Target, ethylmalonyl-CoA decarboxylase from Bacillaceae (possibly one domain of it): MVALEYQKADQGYGIILINRPEKRNAISEEMIAMFRRCLKQARKDNIKFLVITSAGEKMFCSGGDLTYLHANLGESEALERLNPMKDVLYEIASFPVPVIGVLNGDALGGGCELATACDIRIAKESAKFGFVQSNLGILPGWGGGVLLYEKVHPTFALQWLMEGKVYDTHLLKDKGWINRIVAEHELEDYDKLLQSYISKNSRQMLLLKKQYIKNRKRNTLYGDMSAEVEQTASIWGSEEHKLAVGKFLARK

Starting binder, a 123-residue nanobody: QVQLQESGGGLVQAGSSLRLACAATGSTSNIVVMGWYRQAPGKQRGMVAIITDGGSALYADSVKGRFTISRDNAKNTVYLQMNSLKPEDTATYYCHAVDRSGLYPYTEEGSYWGQGTQVTVSS

Predicted complex (target, then binder):
Amino acid sequence: MVALEYQKADQGYGIILINRPEKRNAISEEMIAMFRRCLKQARKDNIKFLVITSAGEKMFCSGGDLTYLHANLGESEALERLNPMKDVLYEIASFPVPVIGVLNGDALGGGCELATACDIRIAKESAKFGFVQSNLGILPGWGGGVLLYEKVHPTFALQWLMEGKVYDTHLLKDKGWINRIVAEHELEDYDKLLQSYISKNSRQMLLLKKQYIKNRKRNTLYGDMSAEVEQTASIWGSEEHKLAVGKFLARK
Amino acid sequence: QVQLQESGGGLVQAGSSLRLACAATGSTSNIVVMGWYRQAPGKQRGMVAIITDGGSALYADSVKGRFTISRDNAKNTVYLQMNSLKPEDTATYYCHAVDRSGLYPYTEEGSYWGQGTQVTVSS
């Protein structure tokens, strides 16, 4: 069973599938390398757009898989472990054609950062989403806070990052983070779900994404994402981080 | 895996002291936070005191100045010294520990609870 899969659909779009539902679709170290290979292949396939989605009904992505994190993770090692996935998120945000997140379930922390790196988000109605990092005394670890400022009104981005709350799809559609809410049965047929994009040609989709990137609020996205990761690495494993984690996990 | 065993509870009169202990066994080298939570009948479980492996401690306002949390790394044991006990301190006291697997916001792993020990403070 492959934890991350890529295929080109007959209708001309690519699909990256996160396939670890038994681990709440957490991103492992090996999956980061698989992500890069999938994105490289998707670039070569001359696709109209790229879909990122997950297997299962409960989670789109719960964040990073922590089984490879162990004792005495210092600032330098935290940075080394966080940067590769930050680079993946930047590659998604800068992908030459539109990237559509099909959010089959919940996304928390790094999973919410991954969803934010997509250009648009189509979400199952029952799903919940949270930039929960502040509850743990840290910042987004993959550059997703910087990405959030690009995708929604900056006051809402600041509010969400400070509060660390988990929001429902209706609020997030009202705030512009979710573009479309769908019923669970609509996720059974991607060709029908995505027909408005399938009916367009590859050149126009590429030009639309190019214009979208040109309209970014900032010219410094990669550098700003990198600075965010450095800041969270500098506080990783701090006494404040540990205390916040202790309190947070006890509330469950 | 980590297993937690509490001791030191009991029935005492107001103004008395008790010392709770929580011994951790298993994979204890990765525990970054330990501490105490309490639950009185009909109330939600609330923080009493927590302490990191580096010695930083946090207390609920209701116990500051009366309770002291400490940790013996050689014995993998956390202690709660409870002085000037009040009837309002009556509760089941639970030991809690968190290991390093909580570094990402996936919040259900790396959290361990003891079975609890009863503290009853009579007036």

Residues are numbered sequentially along each chain, with no antibody numbering scheme. The site is a helical stretch of the target from E239 to A250, together with nearby loops carrying R24, G64, L66, L69 and W236. In the starting binder, CDR1, CDR2 and several framework residues lie along the helix, while CDR3 touches its far end and reaches into the loops. All structures and binding outcomes here are computed, and none is measured.

Swapping in N30T, R100Y and Y104D together makes predicted binding about the same. Binder position 30 makes no lasting contact either way. Y100 rests against target H70, which the arginine only grazed, while D104 keeps target L66 but gives up the tyrosine's contacts with G64, L69 and W236. The binder repositions, gaining a contact with target F248 and losing its salt bridge to R24. Gains and losses may cancel, and the starting binder remains the best design so far.

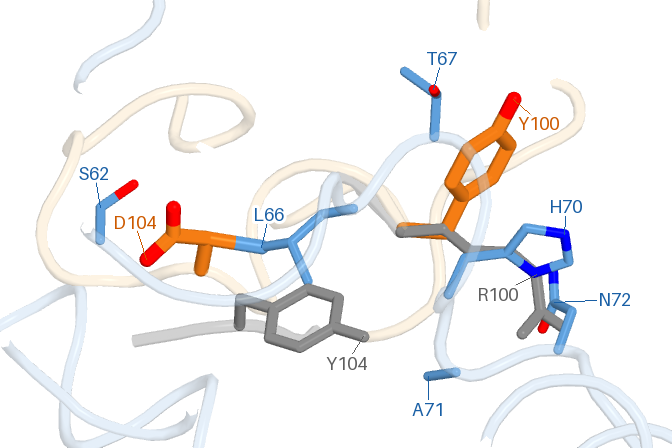
Y104D and R100Y near target L66 and H70, with the old binder overlaid on the new pose, old side chains in gray, new ones in orange and target residues in blue. Only one of the repeated predictions is pictured each time, with dashes for its possible hydrogen bonds; the text counts only contacts that most of the models share.

The V32I, Y106L, E108H variant's predicted affinity for the target increases. I32 sits more loosely against target K242 than the valine did, and L106 has no lasting contact where the tyrosine skimmed R24 and S62. H108 trades the glutamate's salt bridge with target R24 for a hydrogen bond to the R251 backbone. As the binder moves, its S111 also bonds to the backbone of target L249. These backbone bonds may help, but no single swap can be credited. All three are carried forward.

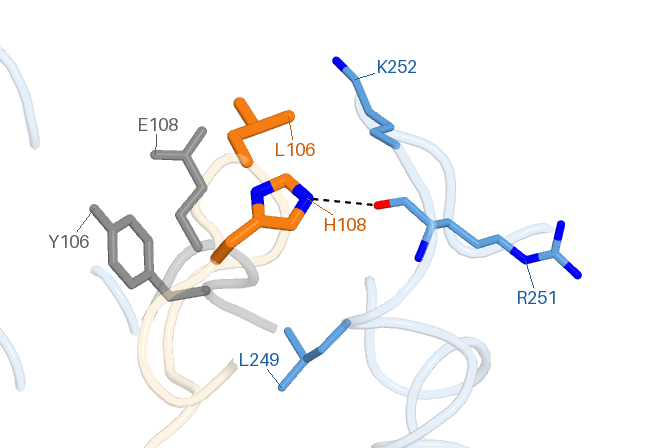
Y106L and E108H near target L249, R251 and K252, with the old binder overlaid on the new pose.

It would seem that P105S leaves modeled affinity higher. The proline lay against hydrophobic target residues L108, V132 and F248, whereas the serine hydrogen-bonds to D65. In the new pose, binder S101 meets target T67, and the backbones of binder L103 and Y104 bond to target W236 and L66, respectively. Removing proline's ring plausibly lets CDR3 settle along the target loops, outweighing some lost contacts on the helix. S105 is kept.

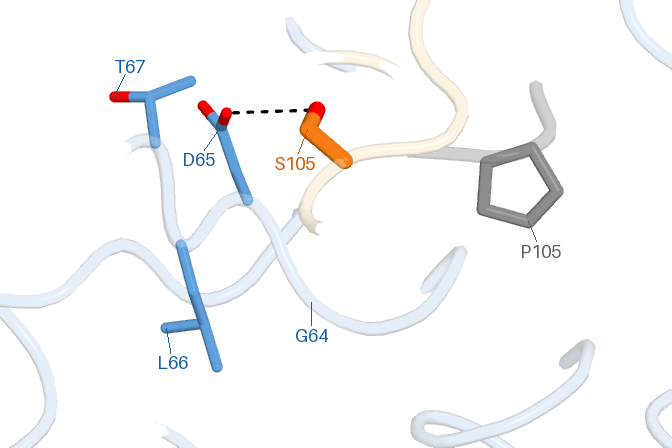
P105S beside target G64 to T67, with the old binder overlaid on the new pose.

With R100M, the binder is predicted to bind more weakly than the best design so far. The arginine hydrogen-bonded to the backbone of target A71 and leaned on L73. Methionine, whose side chain cannot donate that bond, lies against H70 instead. The binder shifts, and the backbone bonds made by its L103 and Y104 disappear, suggesting that the arginine helps hold this arrangement of CDR3. R100 stays.

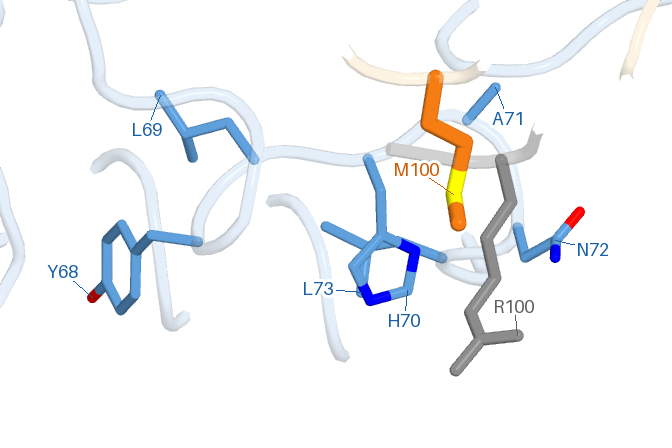
R100M beside target Y68 to L73.

What is modeled next is G102F with L106Q, and the pair appears to impair binding. F102 covers target V245, F248 and L249, far more than the glycine reached. However, binder L106 had come to lie on target L136, V245 and F248, and glutamine only brushes R24 and L136. Binder L103 also loses its bond to target W236. A polar amide probably suits this greasy patch poorly, though the phenylalanine could equally be crowding the loop. Neither swap is kept.

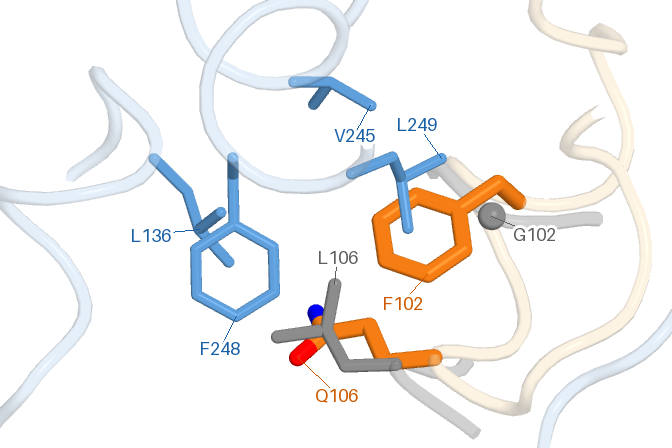
L106Q and G102F near target L136, V245, F248 and L249.

Combining T52D and G102P makes predicted binding much weaker. Binder T52 hydrogen-bonded to target E239 and nestled against K242 and L243, while G102 lightly touched V245 and L249. The variant has no reliable modeled placement, so its contacts cannot be read. Aspartate would put a negative charge beside target E239, and proline would restrict a flexible point in CDR3. Either could be responsible, and both are dropped.

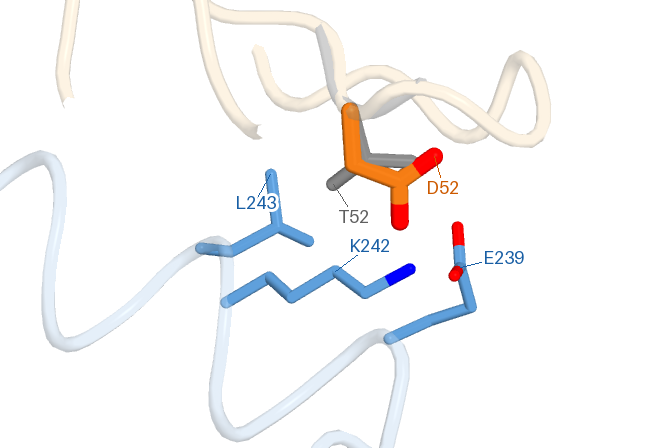
T52D near target E239, K242 and L243, with the variant overlaid on the earlier design's pose.

The E109G variant's computed affinity increases. The glutamate formed a salt bridge with target K23, and the glycine merely grazes L249. Its neighbors take over, with binder T107 touching K23 and H108 hydrogen-bonding to it, while Y104 gains target E77. Glycine's small size and flexibility probably let the loop fit better, which seems worth more than the salt bridge. G109 joins the best design so far.

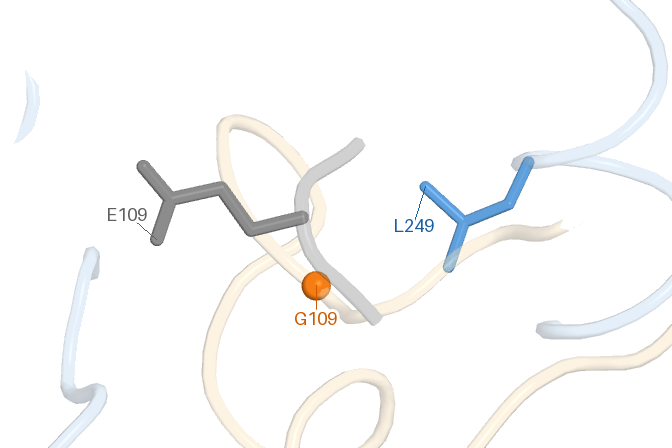
E109G beside target L249, with the old binder overlaid on the new pose.

It would seem that L106K leaves predicted affinity far lower. The leucine sat against target V245 and F248, and with lysine the binder finds no convincing position on the target. Burying a charge on a hydrophobic patch is costly, which is a likely explanation and agrees with the result for the variant containing glutamine here. L106 stays.

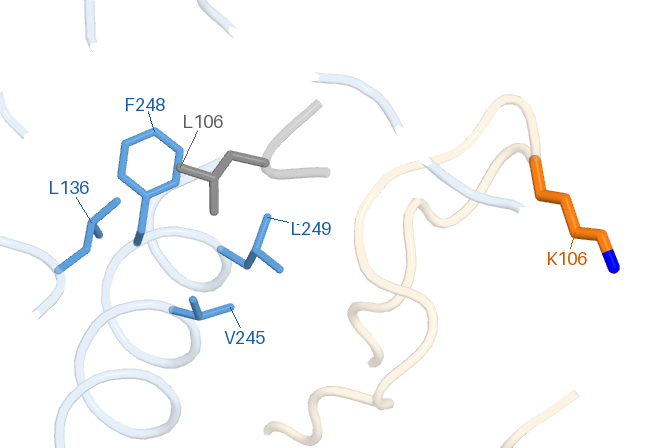
L106K near target L136, V245, F248 and L249, with the variant overlaid on the earlier design's pose.

With L58F and S111L, the binder is expected to bind much more weakly than the best design so far. F58 keeps target K247 but loses the leucine's contact with L243, while L111 sits more fully on target L249 than the serine did. Elsewhere, binder M47 leaves target K247, S56 loses a backbone bond to E239, and R100 loses a salt bridge it had formed with E77. The extra bulk may disturb how the binder seats on the helix, though the two effects cannot be separated. Both are discarded.

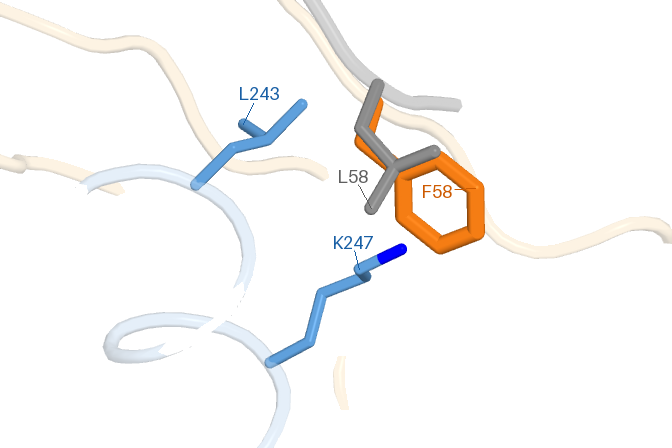
L58F beside target L243 and K247.

Here the model is of G54R with T107W, which appear to enhance binding. Binder T107 touched only target K23, whereas the tryptophan spreads across R24, S62, F248 and K252. Its broad ring suits both an aromatic neighbor and the long stems of basic side chains. R54 lies along target E239, which the glycine hardly reached, but also brings positive charge near K242. Binder H108 exchanges its earlier hydrogen bonds to target K23 and D65 for one to the K23 backbone. The added surface probably helps, although neither swap is tested alone. Both are carried forward.

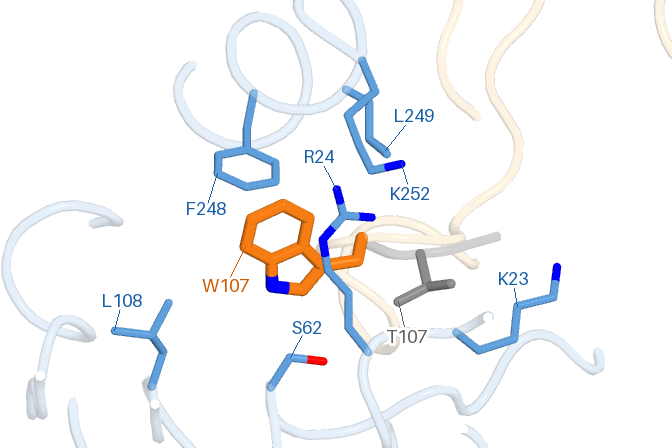
T107W among target K23, R24, S62, F248 and K252.

V33Q makes no real difference to predicted binding. Both side chains only skim target K242, L243 and G246, with glutamine also just reaching K247. Binder Y37 loses a hydrogen bond to the backbone of target G246, at no evident cost. Position 33 seems to contribute little with either residue, and the valine stays.

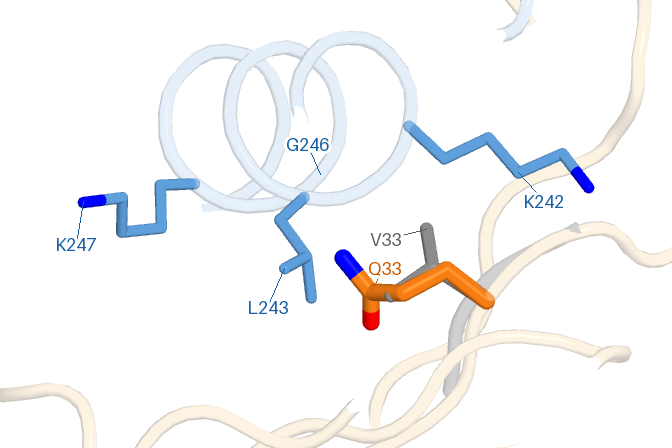
V33Q near target K242, L243, G246 and K247.

The R100K, L103N, Y104H variant's predicted affinity decreases sharply. K100 touches target H70 and N72 but lacks the arginine's salt bridge to E77 and bond to the H70 backbone. N103 has no lasting contact, where leucine met target G237 and H241 and bonded through its backbone to W236. H104 keeps only target L66, losing the tyrosine's hold on E77, A78, R81 and W236. Y104D accompanied an unchanged outcome in the starting binder, so the tyrosine may matter more in the rearranged loop, but the loss cannot be assigned to one swap. None is kept.

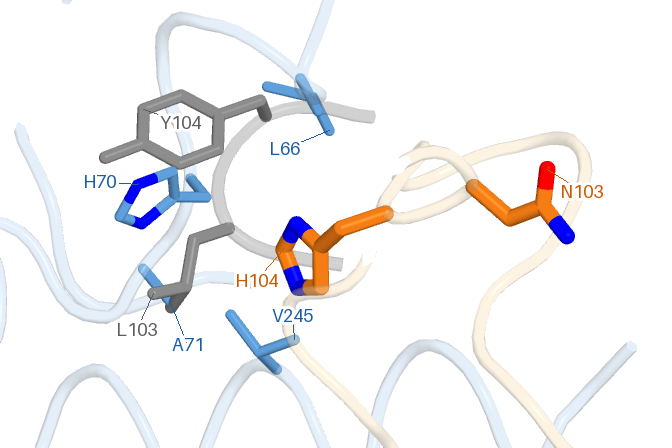
Y104H and L103N near target L66, H70, A71 and V245, with the old binder overlaid on the new pose.

It would seem that R54K, R100W and Y104F together leave modeled affinity much lower. K54 still lies on target E239. W100 makes broad contact, including bonds to the backbone of target L66 and L69, but forfeits the E77 salt bridge. F104 leaves the tyrosine's site, including its bond to the backbone of target A78, and ends up at K23. The tryptophan may displace it, or the missing hydroxyl may release it. The best design so far is unchanged.

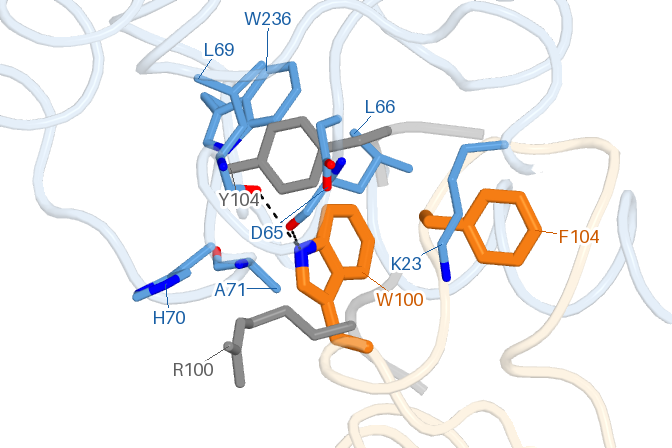
Y104F and R100W near target K23, L66, L69, H70 and W236, with the old binder overlaid on the new pose.

With G109I, the binder is predicted to bind far more weakly than the best design so far. The isoleucine reaches target T67, where the glycine only grazed L249, but binder L103 and Y104 lose their bonds to target W236 and A78. As with glutamate, a larger and less flexible residue here seems to hinder the rest of CDR3. G109 stays.

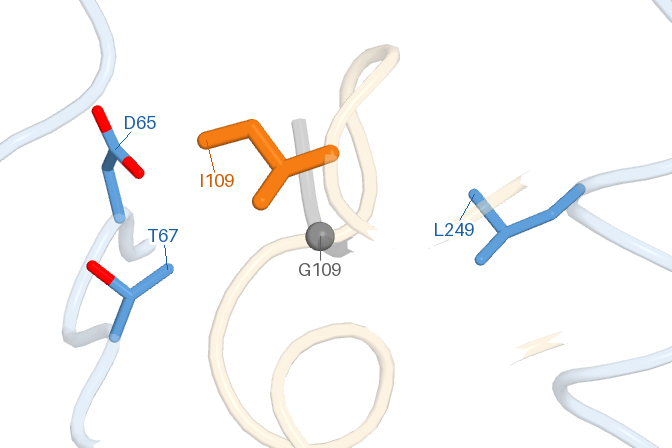
G109I near target D65, T67 and L249.

What is modeled in this case is L103I with S105G, and the pair appears to impair binding severely. I103 moves from target W236, G237 and H241 over to H70, A71 and V245. G105 has no hydroxyl to offer target D65 and only brushes L249, while binder R100 loses its bond to the backbone of target H70. The loop probably slips through the lost serine anchor, isoleucine's branching near the backbone, or both. Neither swap is kept.

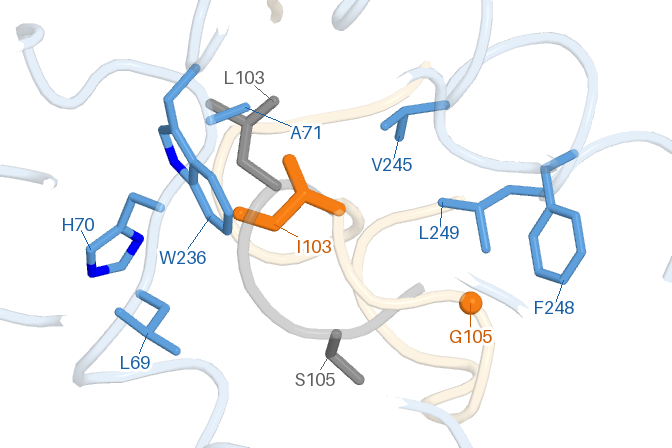
L103I and S105G near target H70, A71, W236, V245 and L249, with the old binder overlaid on the new pose.

The best design overall carries V32I, G54R, P105S, Y106L, T107W, E108H and E109G. Its interface is modeled with confidence, and it is predicted to bind far better than the starting binder.

Final binder: QVQLQESGGGLVQAGSSLRLACAATGSTSNIIVMGWYRQAPGKQRGMVAIITDRGSALYADSVKGRFTISRDNAKNTVYLQMNSLKPEDTATYYCHAVDRSGLYSLWHGGSYWGQGTQVTVSS

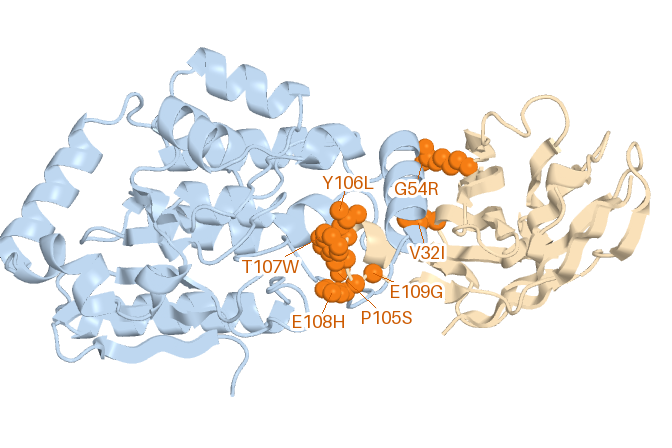
The whole final complex, with the target in pale blue, the binder in pale orange and side chains that differ from the start as orange spheres.

The predictions favor a binder that lies along the target helix while fitting CDR3 into the neighboring loops. On the helix, the favored design offers hydroxyls at binder positions 52 and 56 to target E239, an aspartate at 53 to K242, and aliphatic side chains at 50 and 58 to L243 and K247. In CDR3, single swaps support arginine at 100, serine at 105 for target D65, hydrophobic leucine at 106 for V245 and F248, and glycine at 109. Combined swaps also point to leucine at 103 beside target W236, tyrosine at 104 between L66 and the E77 to R81 stretch, and tryptophan at 107 against R24 and F248.

The models argue against a charge at binder position 106, proline at 105 and bulk at 109. Less certainly, they disfavor a polar residue at 106, an acid at 52, replacing G102, and enlarging 58 and 111. A new local contact tends not to pay when it costs CDR3 its hydrogen bonds to the target loops.